# A minibinder along the strands of Spore coat protein U

The binder covered a long stretch of Spore coat protein U from Phyllobacterium, where the target's C-terminal strand ran alongside an earlier segment of its chain, with hydrophobic side chains between them.

Target sequence: MTLRFSTRIACAAIVAASFGLTGPAFAAAKTGTLNVKLEIVSGCSVFTSSAVGTLNFGTWTTLSDTIEQSTTLNVSCSAADQTFNVLLDGGQNGTIADRNLALASDKTKKIKYNLYTDGGYGTVWGETVGTDTVEKKSTTPGTNVPFTIFGRVPLQTPIPAAGIYTDTVTVTVKLN

Starting binder: SILDDIVSAEFFSNGDDIRARLVNKKGEIFEFQFKDFAERDAVLAELQRHSPGVKVEFKFPLNPNQ

All structures and outcomes here were predicted computationally, and none was checked by experiment.

The binder's fourth strand and tail, V56 to Q66, made backbone hydrogen bonds to target D167 through L175 on one side and target G53 and L55 on the other. Its helix rested near target V41 to A51. Each variant was built on the best design so far, called the template, and compared with it.

## The tail and the helix

The N63S variant was predicted to bind less avidly than the template. The asparagine had hydrogen-bonded to target T168. Serine kept the backbone bond to target G53 and added one to L55, but was probably too short to reach T168, and the binder shifted.

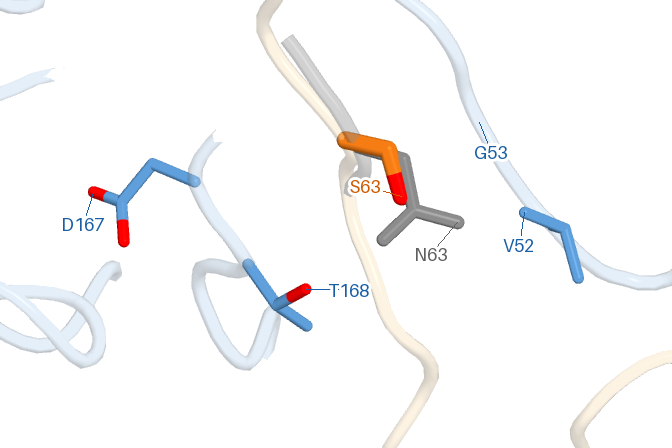
N63S near target G53 and T168, with the old side chain gray, the new one orange and target residues blue. Only one of the repeated predictions is pictured each time, with dashes for its possible hydrogen bonds; the description keeps to bonds found in a majority of the models.

Applied to the template, Q66R was predicted to disfavor binding. Glutamine had lain against target T166 and hydrogen-bonded to T168 and the D167 backbone. Arginine only grazed T166 in an altered pose, and the missing bonds may explain the decline.

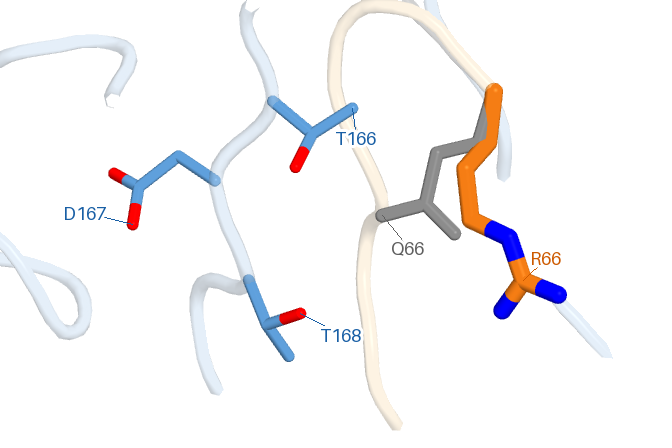
Q66R beside target T166, D167 and T168.

For S13N+E39D+L44Y+A45E, the computed consequence was a loss in binding. Y44 extended the leucine's contact with target G43 to C44 and L175, while E45 traded target V41 for hydrogen bonds to S42 and the G43 backbone. N13 bonded to the target's S49 backbone, and D39 met target A13. However, the binder moved, and its F60 and N65 left target F47 and T166, respectively, which may have offset the additions.

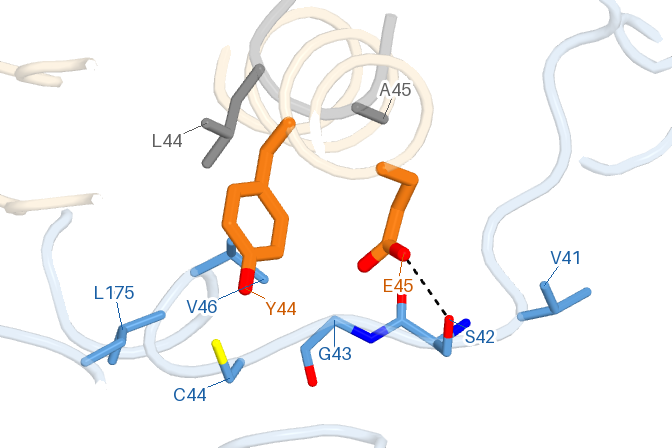
L44Y and A45E near target V41, S42, G43, C44 and L175.

## The fourth strand and its surroundings

The F30M+E31K+R40M+F58N variant was expected to bind far less avidly, and no reliable complex emerged. Binder F58 had nestled against target V46, V173 and L175, whereas the other replaced residues had made marginal contact at most. A polar asparagine in that hydrophobic patch was the likeliest cause, though it was not tested alone.

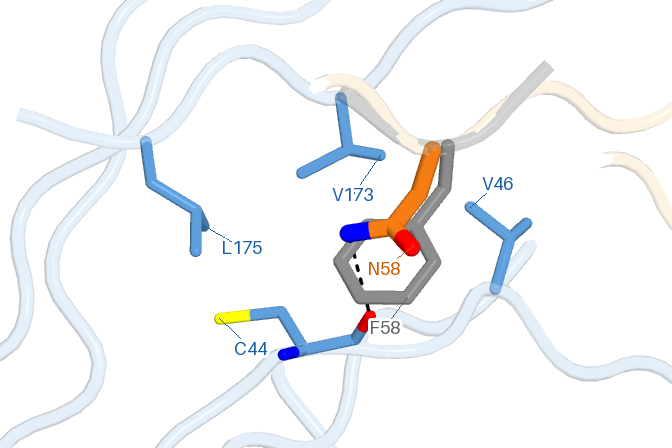
F58N among target C44, V46, V173 and L175.

F60V strongly disfavored predicted binding, leaving the binder without a credible placement. The phenylalanine had reached target V46, F47, L73 and V171. Valine is also hydrophobic and suits strands, so the site appeared to need the ring's size and shape.

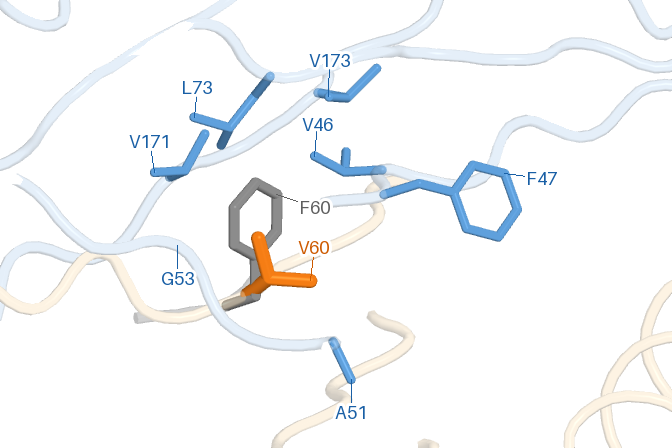
F60V among target V46, F47, L73 and V171.

E31F+F60H+P61E+N65Q brought a large predicted loss, again without a dependable complex. It put a polar ring at binder position 60, a charge where P61 had touched target V52, and a longer amide where N65 had bonded to the target's F57 and Y165 backbone. Given F60V, the histidine was a suspect, but the effects could not be separated.

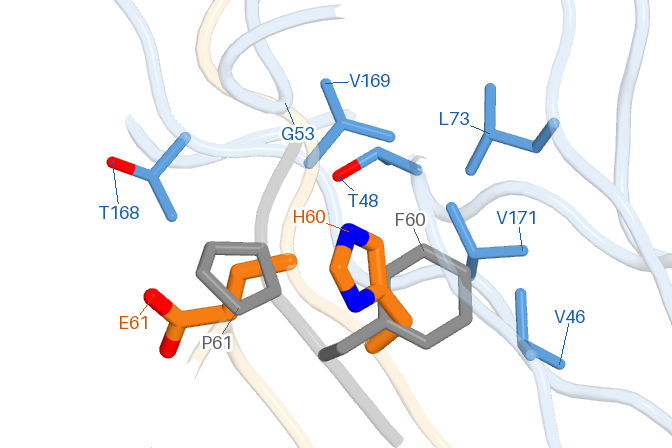
F60H and P61E near target V46, G53, L73 and V171.

The P64L variant was predicted to bind more avidly and became the template. Proline had contacted target Y113 and D167. Leucine kept both, along with the D167 backbone bond, and reached target L55 and V169, apparently filling a hydrophobic pocket more completely. Binder N63 also gained a backbone bond to target L55, and binder N65 rearranged its hydrogen bonds.

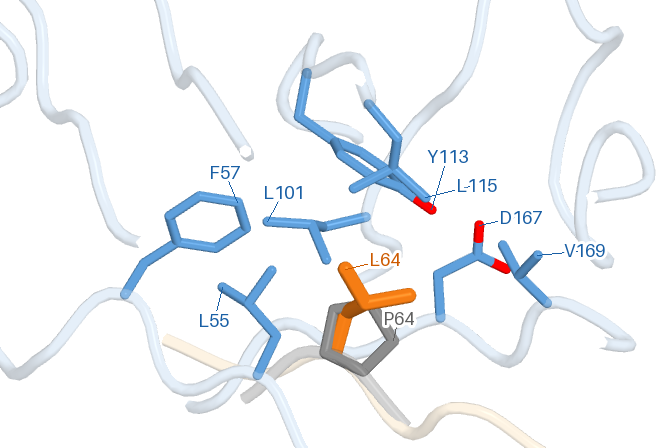
P64L among target L55, Y113, D167 and V169.

On this template, E31Y+F34K+L44K+L62N was computed to disfavor binding heavily, with no trustworthy pose. Binder L62 had sat against target G53, T54 and I149, and binder L44 against G43. Making both polar plausibly hurt, although F34K, which had no steady target contact to lose, might have disturbed the binder's fold.

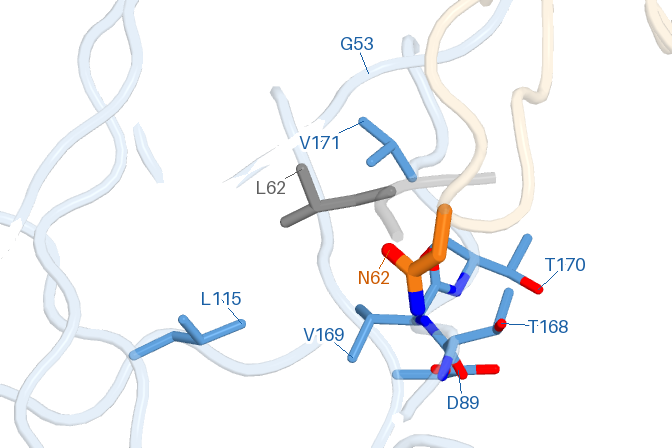
L62N, with the variant laid onto the earlier design's pose, near target G53, V169 and V171.

K59R led to a predicted loss in binding. Like lysine, arginine lay across target T170 and T172 and hydrogen-bonded to T172, so the contacts did not explain the difference.

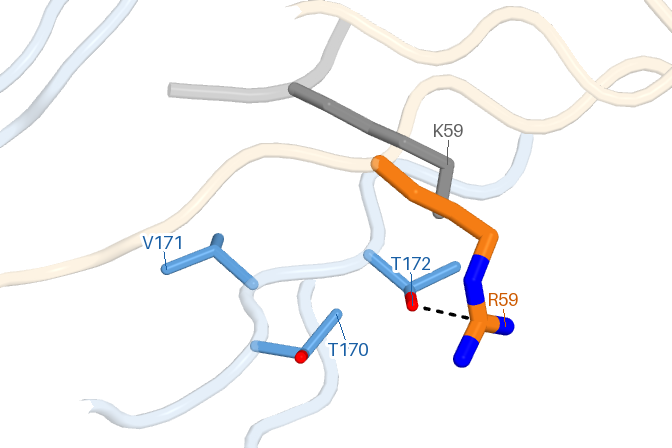
K59R beside target T170 and T172.

The P61I variant was expected to bind far less avidly. Isoleucine kept the backbone bond to target G53 but touched T168 instead of V52, and binder N63 lost its hydrogen bond to T168. The branched side chain may have crowded that bond, which N63S had also removed.

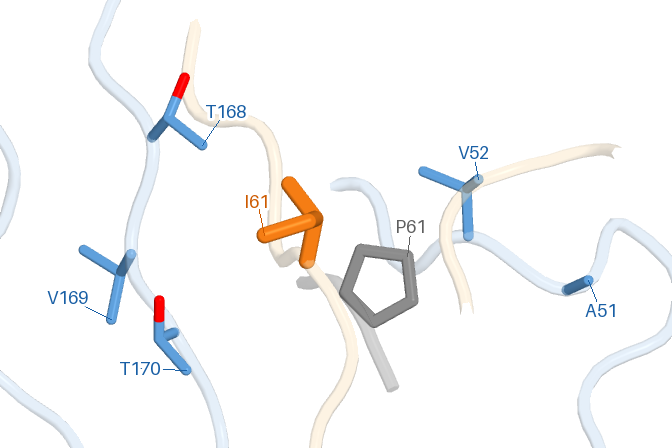
P61I near target V52 and T168.

Applied together, E28L+E31A+F60Y+L64F sharply disfavored predicted binding and gave no convincing complex. Binder positions 28 and 31 had lacked steady target contact. Tyrosine added a hydroxyl to the ring facing target V46, L73 and V171, and phenylalanine added bulk beside target L55 and Y113. Either could have fitted poorly.

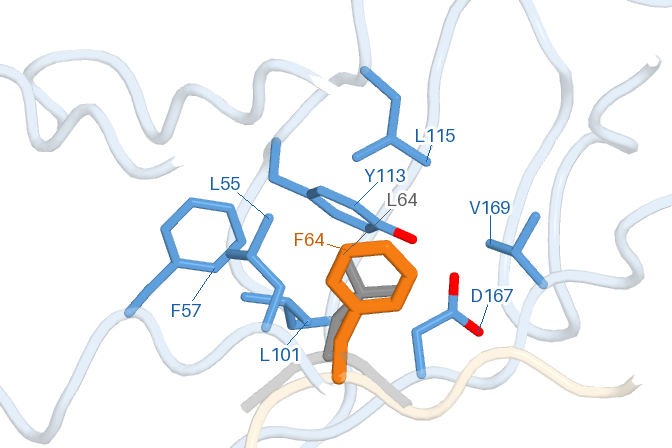
L64F among target L55, Y113, D167 and V169.

The modelled consequence of R40N+K59L was weaker binding. Leucine still covered target T170 and T172 but could not form lysine's hydrogen bond. N40 brushed target F47 instead of C44 through V46, and the binder shifted. The lost bond may have contributed, though K59R had declined while keeping it.

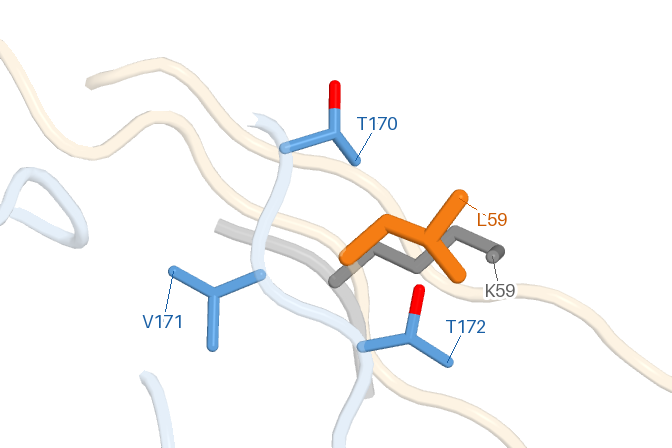
K59L beside target T170 and T172.

## The binder's body and the ends of the fourth strand

The E31Y+V43F variant was predicted to bind more avidly and became the template. Neither position held a steady target contact before or after. The binder settled differently, with L64 reaching target L101 and N65 exchanging other hydrogen bonds for its original ones to the target's F57 and Y165 backbone. Any benefit was presumably indirect and could not be assigned to either substitution.

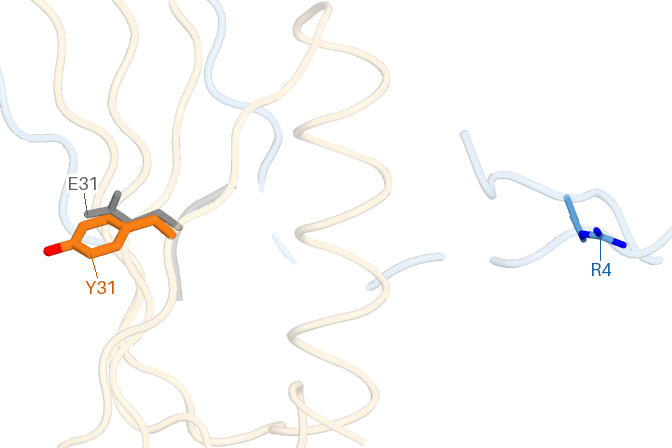
E31Y near target R4.

L64V was computed to disfavor binding. Valine kept target L101, Y113 and D167 and touched F57, but lost L55 and V169, the contacts that proline had also lacked. This suggested that leucine's reach mattered.

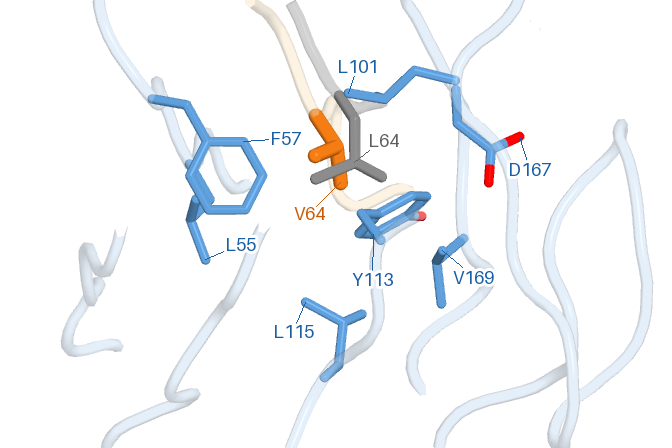
L64V among target L55, F57, L101, Y113 and V169.

E57Y+Q66R produced a predicted loss. Tyrosine lay against target T172 and K174 as glutamate had, but without a charge complementary to the lysine. Arginine left target T166 for W60 and bonded to the W60 and Y165 backbone. Meanwhile, binder K59 lost its bond to target T172, and binder L64 exchanged target L101 for F57 and L115. The result agreed with Q66R alone but left the effect of E57Y unresolved.

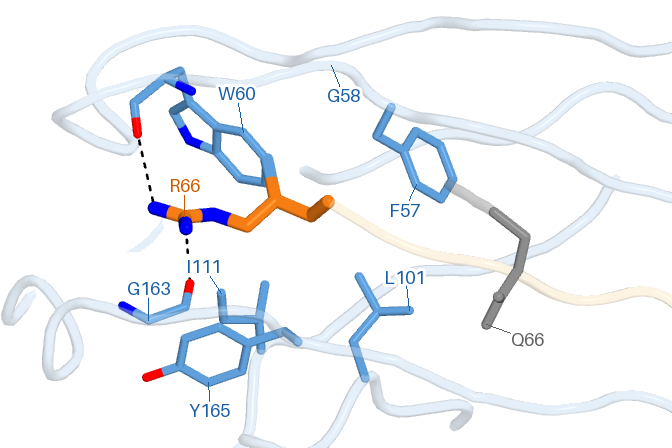
Q66R, with the old binder laid onto the new pose, near target W60 and Y165.

The F58I+P61V variant was expected to bind far less avidly. Isoleucine retained the backbone bond to target V173 but lost the ring's contacts with V46 and L175. Valine kept target V52 and, like isoleucine in P61I, touched T168. The binder moved and its K59 bond to target T172 disappeared. Both substitutions were plausible contributors.

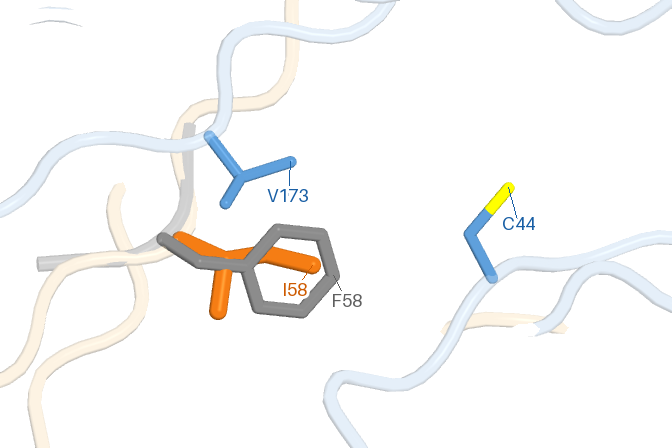
F58I, with the old binder laid onto the new pose, near target C44 and V173.

Applied to the template, D5N+V23T+K25A+K55Q favored predicted binding and was kept. None of the replaced residues had steadily touched the target, and afterward only Q55 skimmed target L175. The contacts offered no clear explanation.

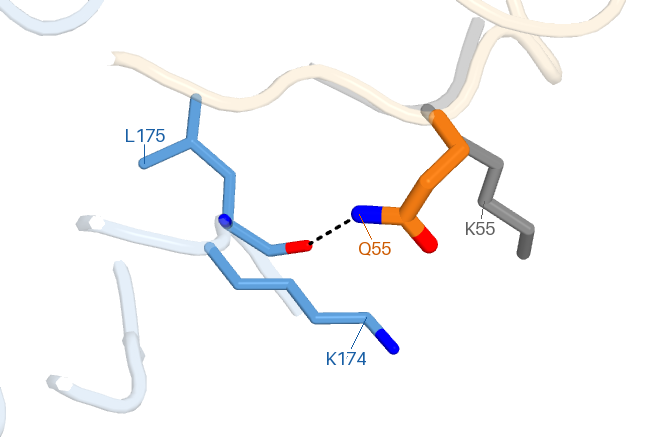
K55Q near target K174 and L175.

## The whole interface

The best design combined P64L, E31Y+V43F and D5N+V23T+K25A+K55Q. Its predicted binding was far better than that of the starting binder, and its interface was modelled with confidence.

Final binder: SILDNIVSAEFFSNGDDIRARLTNAKGEIFYFQFKDFAERDAFLAELQRHSPGVQVEFKFPLNLNQ

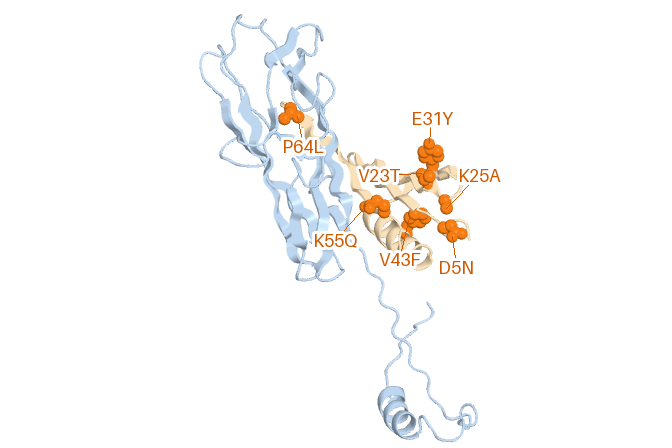
The final complex, with the target pale blue, the binder pale orange and side chains that differ from the start as orange spheres.

The predictions favored a binder strand paired with the target's backbone and anchored by hydrophobic side chains at alternating positions. F60 faced target V46, L73 and V171, and L64 fitted among target L55, L101, Y113 and V169. Single substitutions supported both choices. F58, against target V46, V173 and L175, and L62, against target T54 and I149, appeared important too, but were changed only in combinations.

Between and beyond these anchors, the predictions favored lysine at binder position 59 for target T172, proline at 61 for target V52, and asparagine at 63 for target T168. The tail's amides, N65 and Q66, supplied hydrogen bonds to the target's backbone.

Variants fared worse when they shrank the anchors, made them polar or enlarged them, although only shrinking was tested alone. Branched side chains at binder position 61 and arginine at 59 or 66 were also disfavored. Some changes outside the direct contacts improved predicted binding, but the direct gain came from leucine at binder position 64.